# Tuning an antibody against an archaeal UspA domain protein

Our target is a UspA domain-containing protein from Archaea, a member of the universal stress protein family. The site we are looking at combines an exposed strand, neighbouring loops and parts of the flanking helices.

Here is the target: MQTFVLATNSETVSQTLCSYLEGVLDPEDSVYAVNSQPGGDRTPPDAVADGKAALEVVSDRLGDQVSVETYQIIRGNSPAEDIFDIAEEVDADELVIGVRKRSQTDRLIFGSVAQDIMRQSDYPMRVVPRD

And here is our starting binder, an antibody Fv: VH: DVQLQESGPSLVKPSQTLSLTCSVTGDSVSSGSWSWIRKFPGNRLEYMGYVSYSGGAAYNPSLKSRISITRDTSKNQYYLDLNSVTTEDTATYYCANFDLDYWGQGTLVTVSA VL: DIVLTQSPATLSVTPGNSVSLSCRASQSVFKILHWYQQKSHESPRLLIKYASTLESGIPSRFRGRGRGTRFRLSINSVETEDFGMYFCQQDANYPPTFGGGTKLEIK

Here is the predicted structure of the unmutated complex.
Amino acid sequence: MQTFVLATNSETVSQTLCSYLEGVLDPEDSVYAVNSQPGGDRTPPDAVADGKAALEVVSDRLGDQVSVETYQIIRGNSPAEDIFDIAEEVDADELVIGVRKRSQTDRLIFGSVAQDIMRQSDYPMRVVPRD
Amino acid sequence: DVQLQESGPSLVKPSQTLSLTCSVTGDSVSSGSWSWIRKFPGNRLEYMGYVSYSGGAAYNPSLKSRISITRDTSKNQYYLDLNSVTTEDTATYYCANFDLDYWGQGTLVTVSA
Amino acid sequence: DIVLTQSPATLSVTPGNSVSLSCRASQSVFKILHWYQQKSHESPRLLIKYASTLESGIPSRFRGRGRGTRFRLSINSVETEDFGMYFCQQDANYPPTFGGGTKLEIK
Repeated sequence: MQTFVLATNSETVSQTLCSYLEGVLDPEDSVYAVNSQPGGDRTPPDAVADGKAALEVVSDRLGDQVSVETYQIIRGNSPAEDIFDIAEEVDADELVIGVRKRSQTDRLIFGSVAQDIMRQSDYPMRVVPRD
Repeated sequence: DVQLQESGPSLVKPSQTLSLTCSVTGDSVSSGSWSWIRKFPGNRLEYMGYVSYSGGAAYNPSLKSRISITRDTSKNQYYLDLNSVTTEDTATYYCANFDLDYWGQGTLVTVSA
Repeated sequence: DIVLTQSPATLSVTPGNSVSLSCRASQSVFKILHWYQQKSHESPRLLIKYASTLESGIPSRFRGRGRGTRFRLSINSVETEDFGMYFCQQDANYPPTFGGGTKLEIK
């Protein structure tokens, strides 16, 4: 039984992470999908809608295979802190994040949130490139 | 200190639009995000949504097709419009800031034929 | 939506005694749970944020604790001004949701 915490902010990221996880999940595994908004009370409503849609993709694709819980945190801490607080609470085995891949150079592009998570994490991480 | 005050009709007929105003003093509407919450008979509270710094809004999905939250920064006010009301929309309506630590006094709106 | 279940629905107490109110969440809300007081004819007043952080101006006889799915609000030596409704509220999964409340009343 493995517990995964995934960070997502878009349907595209969620689709990519789910395509990867479908191949590695066992039925007794648990997935915690998290959308943490860095803006707090300054969070744009479009980001709220996008994050909610992103979480629905995870529930729709993985929810028949494994236990899926979703969290959209607007009034929390920084995204990295929220991810680590959740990971500690659920005894996560691994974190799962997406990164962008530049099509012509195959170089990875890391956003500031992904960099913060990687820099600060005490957890094994799966870094899933997306096109 | 931030103060919020609801105003609007106390009685609305079914199928009409419920329209409320929140007047904000002690802070600028343009400098924050502002919420609407309602309390039904029987003490059930429901978060309805907020209007953001940018003037866009996010709503409780249960209300999305019926609700609009807007603002007027020149009047320092923000508004709730709830369309197609039924008697089940009878509640005390509160305005509040985004963090839900400053609330208006609340206004009872009864939906009745 | 995350359902918050408060118990008991009504709690009768003699002033000077201590009480504890319960809030249970349908899924973990970590520490992102807040407590409000609402007296008759008043608006809700924030007491405790993030499970245990006392809001400015709230008496120290109020104490919150818990994380995950189980939370408690304690009031040591209840005073007459403490009677009213108490609600818990979560922010772990938008939209925010509230518990059904506990009425604290004089015995």

H: and L: mark the binder's heavy and light chains, and target residues have no prefix. Numbering runs sequentially along each chain. The structures and outcomes you will see come from computation, so take them as plausible but untested by experiment.

At the outset, the heavy chain meets the loop around Asp41, the light chain lies along the strand around Tyr71, and both reach Arg75. Each step makes one or more swaps in the incumbent, our best design so far.

## Step 1: H:p.Tyr50Leu

We begin in CDR-H2, where H:Tyr50 hydrogen-bonds to the backbone of Thr43. With leucine there, predicted affinity is far lower, and we keep the starting design.

Leucine finds no lasting contact, and H:Ala58 leaves Pro45, although L:Gln89 gains a bond to Arg75. The position probably needs tyrosine's reach and hydroxyl.

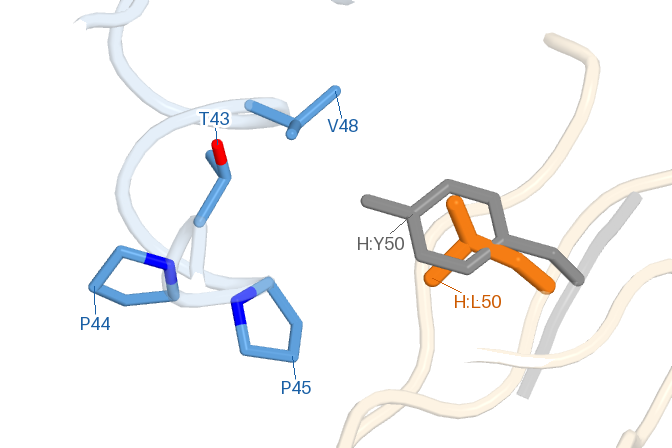
H:p.Tyr50Leu beside Thr43, Pro44, Pro45 and Val48, with the old side chain gray, the new one orange and target residues blue. Here and below, any dashes link polar atoms that lie close in one sampled model; a bond that most other predictions lack is treated as absent in the text.

## Step 2: L:p.Gln89Arg

In CDR-L3, L:Gln89 only grazes Arg75. Swapping it for arginine is predicted to boost binding, and this becomes the incumbent.

The arginine has no stable hold on the target, while H:Phe98, H:Asp99 and L:Tyr50 lose contacts with Arg75. The contacts do not explain this gain.

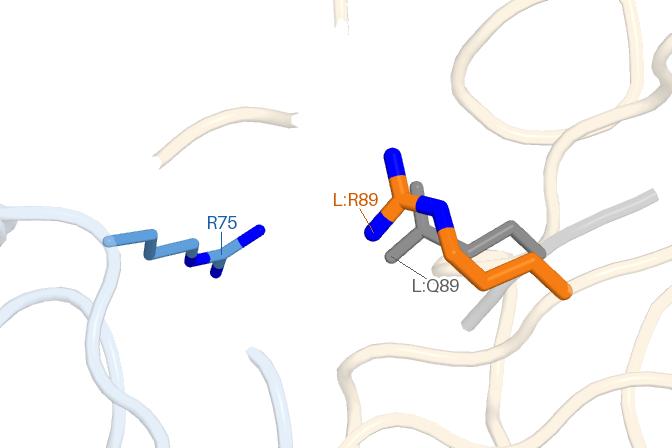
L:p.Gln89Arg with the target's Arg75.

## Step 3: L:p.Tyr94Phe

L:Tyr94, also in CDR-L3, rests against Val48, Gln72 and Ile74, and its backbone hydrogen-bonds to Lys52 and the backbone of Gln72. Phenylalanine removes just the hydroxyl. Computed binding goes down, so tyrosine stays.

All those contacts survive. The hydroxyl may suit these partly polar surroundings, but no lost bond accounts for the result.

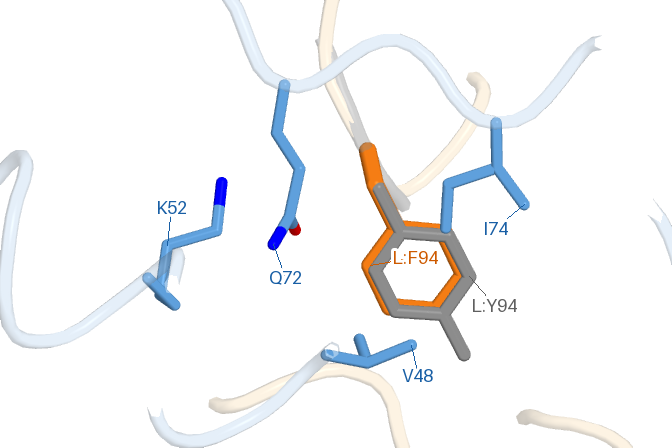
L:p.Tyr94Phe among Val48, Lys52, Gln72 and Ile74.

## Step 4: H:p.Phe98Tyr

Now we add a hydroxyl to H:Phe98, a CDR-H3 residue lying against Gly40, Asp41 and Ile74. Predicted affinity is much lower, and the swap is dropped.

The tyrosine bonds to the backbone of Ile74 but stops packing against that residue, and L:Ala92 loses Tyr71. A polar bond seems a poor trade for nonpolar contact here.

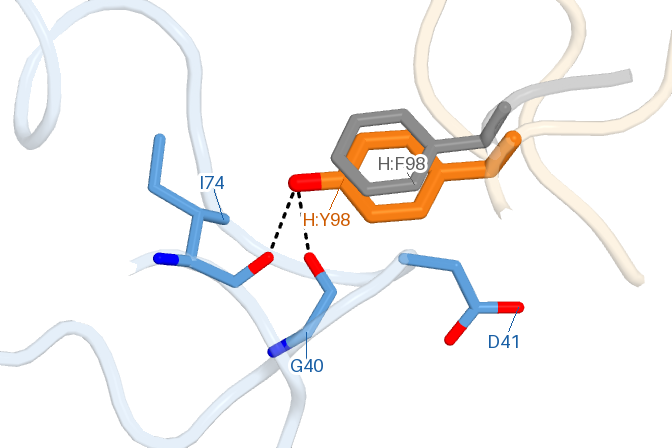
H:p.Phe98Tyr with Gly40, Asp41 and Ile74.

## Step 5: H:p.Ser52Gly

H:Ser52 in CDR-H2 leans on Pro45, and glycine takes its side chain away. Computed binding is essentially unchanged, so the incumbent stands.

Glycine only brushes Pro45, but H:Tyr50 now packs there and H:Tyr53 engages Asp41. The neighbours plausibly make up the difference.

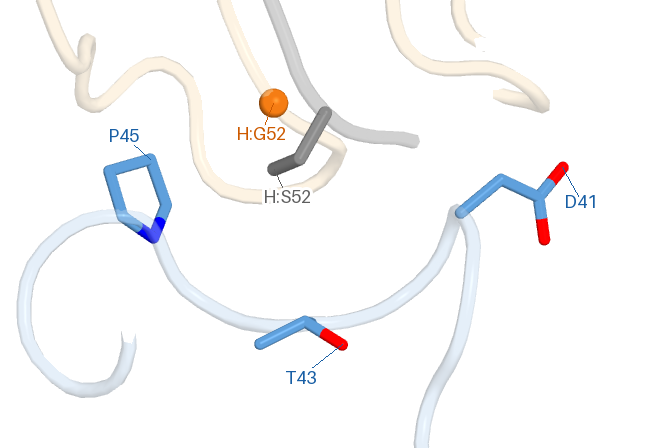
H:p.Ser52Gly near Asp41, Thr43 and Pro45.

## Step 6: H:p.Ala58Leu, L:p.Arg89Gln and L:p.Tyr94Phe

Here we enlarge H:Ala58, which touches Pro45 from CDR-H2, return the unengaged L:Arg89 to glutamine, and strip the hydroxyl from L:Tyr94 beside Val48, Gln72 and Ile74. The combination is predicted to diminish binding, and we leave it behind.

The leucine meets Val48, while the phenylalanine keeps its backbone bonds but packs only against Ile74. Some Arg75 contacts return. Earlier steps argue against both light-chain swaps, so we cannot judge the leucine itself.

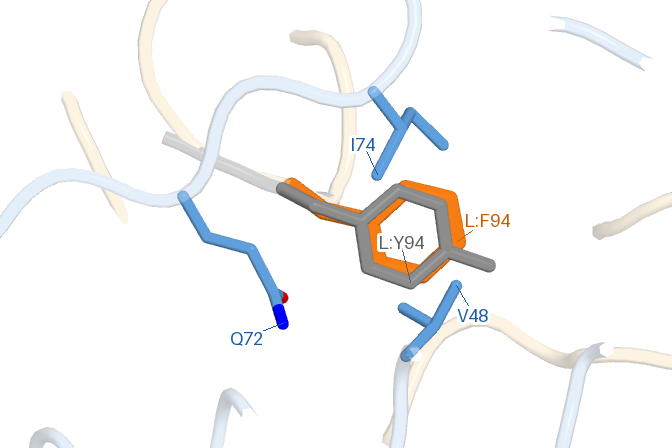
L:p.Tyr94Phe with Val48, Gln72 and Ile74.

## Step 7: H:p.Gly32Asp, H:p.Tyr50Glu and H:p.Ala57Glu

These swaps all introduce acids. In the incumbent, H:Gly32 of CDR-H1 has no regular partner, H:Tyr50 skims Thr43 and Val48, and H:Ala57 of CDR-H2 skims Pro45. Computed binding goes down sharply, and none is kept.

No reliable pose emerges, so we have no contacts to read. Repulsion near Asp41 is one possibility, and losing H:Tyr50 again is another.

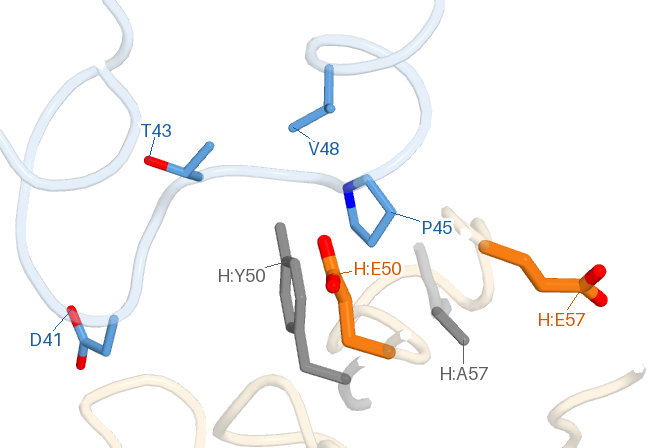
H:p.Tyr50Glu and H:p.Ala57Glu with Asp41, Thr43, Pro45 and Val48.

## Step 8: H:p.Gly32Pro, L:p.Asp91Arg and L:p.Tyr94Val

Proline replaces the unengaged H:Gly32, arginine replaces L:Asp91 where CDR-L3 brushes Gln72, and valine replaces the L:Tyr94 ring against Val48, Gln72 and Ile74. Predicted affinity is far lower, leaving the incumbent in place.

The binder again cannot be placed with confidence. A stiffened loop, a reversed charge or a missing ring could each be responsible.

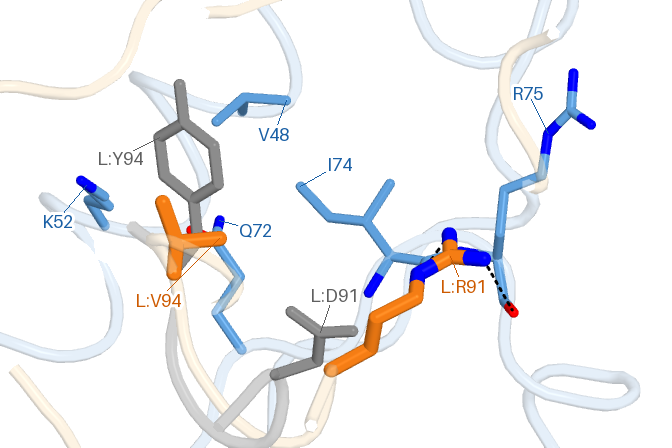
L:p.Tyr94Val and L:p.Asp91Arg with Val48, Lys52, Gln72, Ile74 and Arg75.

## Step 9: H:p.Tyr53Phe

H:Tyr53 in CDR-H2 lies against Arg42. What happens without its hydroxyl? Predicted affinity is higher, and we have a new incumbent.

Phenylalanine keeps the same contact, so the ring appears sufficient for packing against arginine. It may be cheaper to shield from water, though the contacts themselves show no reason for the gain.

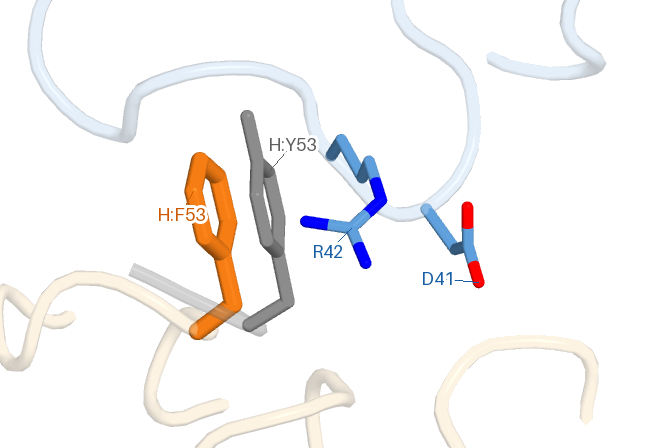
H:p.Tyr53Phe beside Asp41 and Arg42.

## Step 10: L:p.Tyr94Phe

We repeat this swap on the new incumbent, where L:Tyr94 still sits against Val48, Gln72 and Ile74. Computed binding goes down steeply, and tyrosine remains.

The phenylalanine preserves the local contacts. Elsewhere, H:Tyr50 loses its bond to Thr43, L:Ile32 leaves Arg75, and H:Asp99 parts from Asp41. Perhaps the hydroxyl influences how the whole Fv sits.

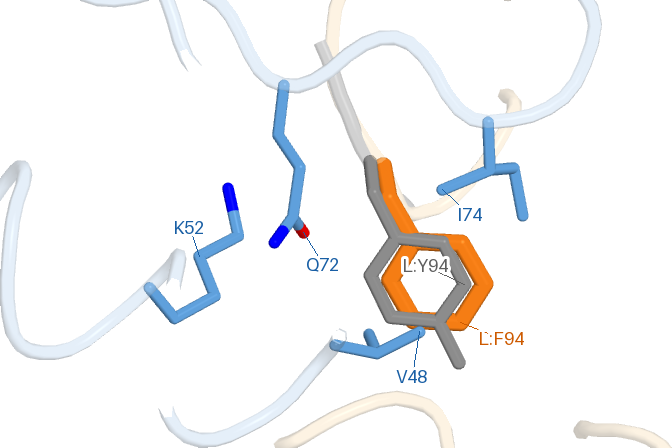
L:p.Tyr94Phe alongside Val48, Lys52, Gln72 and Ile74.

## Step 11: H:p.Ser54Asp, H:p.Asp99Tyr and L:p.Arg89Gln

H:Asp99 in CDR-H3 sits close to the like charge of Asp41, while H:Ser54 in CDR-H2 and L:Arg89 have no consistent target contact. With all three swapped, predicted affinity is about the same, and the incumbent holds.

The tyrosine packs against Asp41 and bonds to its backbone, and the new aspartate grazes Pro45. H:Ser33 and H:Phe98 gain contacts, while L:Ile32 and L:Asn93 lose some. Giving up L:Arg89 may cancel a benefit from the heavy chain.

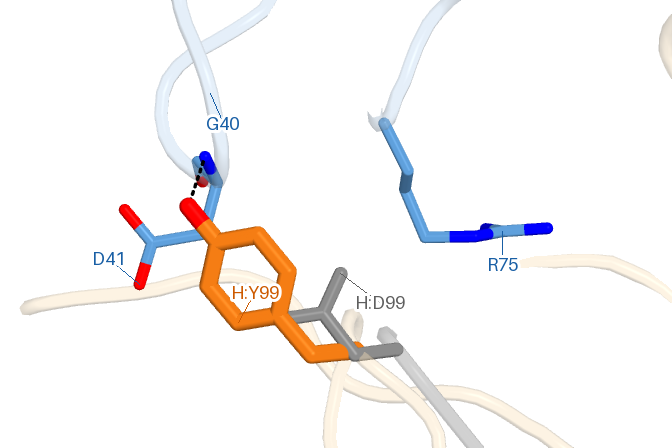
H:p.Asp99Tyr with Gly40, Asp41 and Arg75.

## Step 12: H:p.Ser52Met, H:p.Phe98Tyr and L:p.Tyr94His

We now change H:Ser52 on Pro45, along with H:Phe98 and L:Tyr94, whose rings both touch Ile74. Together the swaps are predicted to diminish binding, and they are set aside.

Methionine reaches Gly40 and Thr43, the new tyrosine trades its packing for a bond to the Ile74 backbone, and histidine misses Val48. Other heavy-chain contacts with Asp41, Arg42 and Thr43 vanish. Step 4 makes H:Tyr98 a suspect, but the effects are entangled.

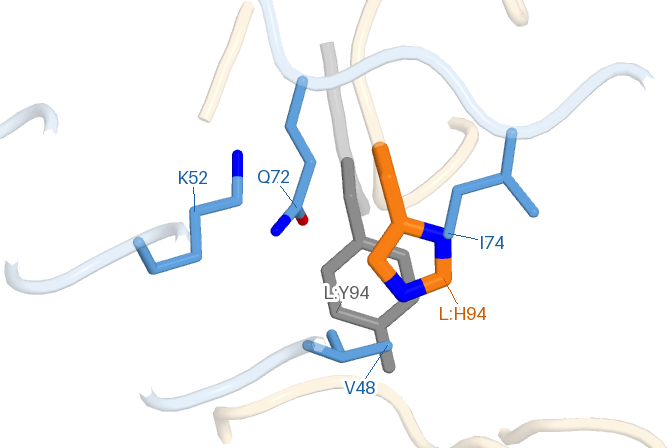
L:p.Tyr94His among Val48, Lys52, Gln72 and Ile74.

## Step 13: H:p.Ser54Asp, H:p.Asp99Tyr and L:p.Thr53Glu

Again we swap the unengaged H:Ser54 and, next to Asp41, H:Asp99. This time we keep L:Arg89 and put glutamate at L:Thr53, a CDR-L2 position with no settled target contact. Computed binding goes up, and all three swaps enter the incumbent.

H:Tyr99 lies against Gly40, Asp41 and Arg75 and bonds to the Asp41 backbone. H:Asp54 brushes Pro44 and Pro45, while L:Glu53 stays unengaged. Replacing repulsion with packing is an attractive explanation, but no variant isolates it.

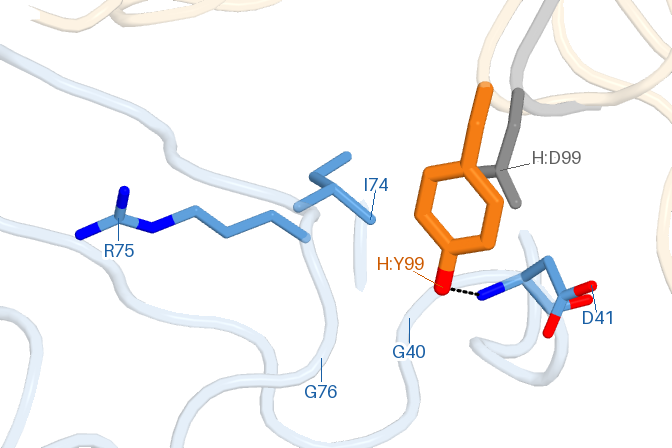
H:p.Asp99Tyr with Gly40, Asp41, Ile74, Arg75 and Gly76.

## Step 14: H:p.Asp54Met, L:p.Gln27Met and L:p.Asn93His

H:Asp54 lightly touches Pro44 and Pro45, and L:Gln27 in CDR-L1 hydrogen-bonds to Tyr71. L:Asn93 in CDR-L3 rests on Tyr71 and bonds to Lys52 and the Gln72 backbone. After these swaps, predicted affinity is much lower, so we discard them.

Neither methionine holds on to the target. Histidine keeps Tyr71 but bonds to the Thr70 backbone instead. L:Ser28 also loses its bond to Tyr71, although L:Ala92 gains one to Gln72. The disrupted polar network is a likely cause.

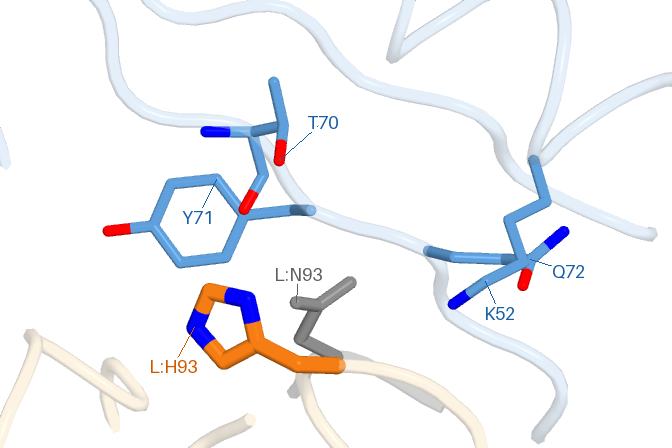
L:p.Asn93His with Lys52, Thr70, Tyr71 and Gln72.

## Step 15: H:p.Ser33Trp

H:Ser33 in CDR-H1 nestles against Asp41, bonding to that residue's backbone through both its side chain and its own backbone. Tryptophan is predicted to diminish binding greatly, and serine stays.

The pose shifts, with the large ring meeting Gly39 and Gly76. Contacts form at Ile74 and Val48, but others at Arg42 and Pro45 are lost. There is probably too little room for such bulk in the original pose.

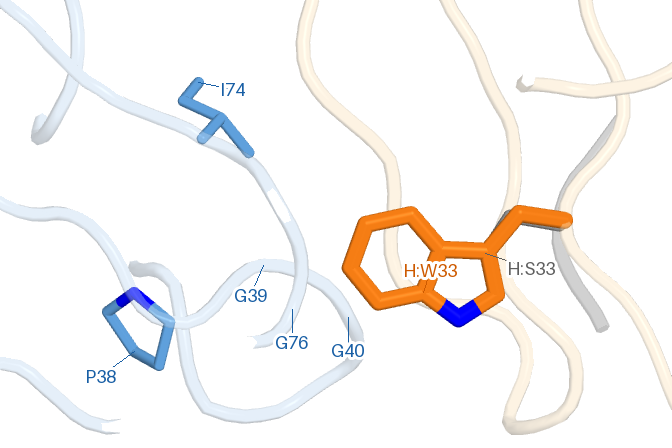
H:p.Ser33Trp, with the old binder laid onto the new pose, near Pro38, Gly39, Gly40, Ile74 and Gly76.

## The swaps carried forward

Our best design comes from step 13 and carries H:p.Tyr53Phe, H:p.Ser54Asp, H:p.Asp99Tyr, L:p.Thr53Glu and L:p.Gln89Arg. Its predicted affinity is far higher than at the start, and its interface is modelled with confidence.

Here is its sequence: VH: DVQLQESGPSLVKPSQTLSLTCSVTGDSVSSGSWSWIRKFPGNRLEYMGYVSFDGGAAYNPSLKSRISITRDTSKNQYYLDLNSVTTEDTATYYCANFYLDYWGQGTLVTVSA VL: DIVLTQSPATLSVTPGNSVSLSCRASQSVFKILHWYQQKSHESPRLLIKYASELESGIPSRFRGRGRGTRFRLSINSVETEDFGMYFCRQDANYPPTFGGGTKLEIK

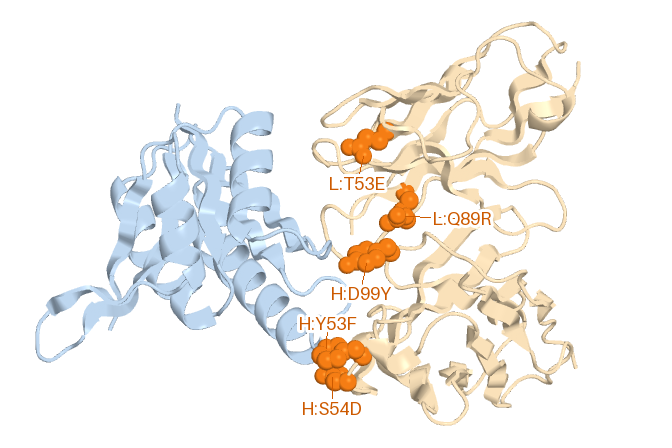
The whole final complex, with the target pale blue, the binder pale orange and side chains that differ from the start as orange spheres.

So what does this target want? Around Asp41 and Arg42, the predictions favor a small hydrogen-bonding residue, H:Ser33, accompanied by rings: H:Tyr50, H:Phe53 and H:Phe98. They also favor H:Tyr99 over an acid facing Asp41, at least together with H:Asp54 and L:Glu53.

Along the strand, they favor L:Tyr94 against Val48, Gln72 and Ile74, and apparently the polar pair L:Gln27 and L:Asn93. L:Arg89 is preferred for reasons the contacts leave open. The packing of L:Phe30 and the salt bridge from L:Arg67 to Glu89 also support the modelled interface, though neither is varied here.

The predictions warn against bulk at H:Ser33, against piling acids onto H:Tyr50 and its neighbours, and against treating tyrosine and phenylalanine as interchangeable. They favor keeping the hydroxyl on L:Tyr94 and leaving it off H:Phe53 and H:Phe98.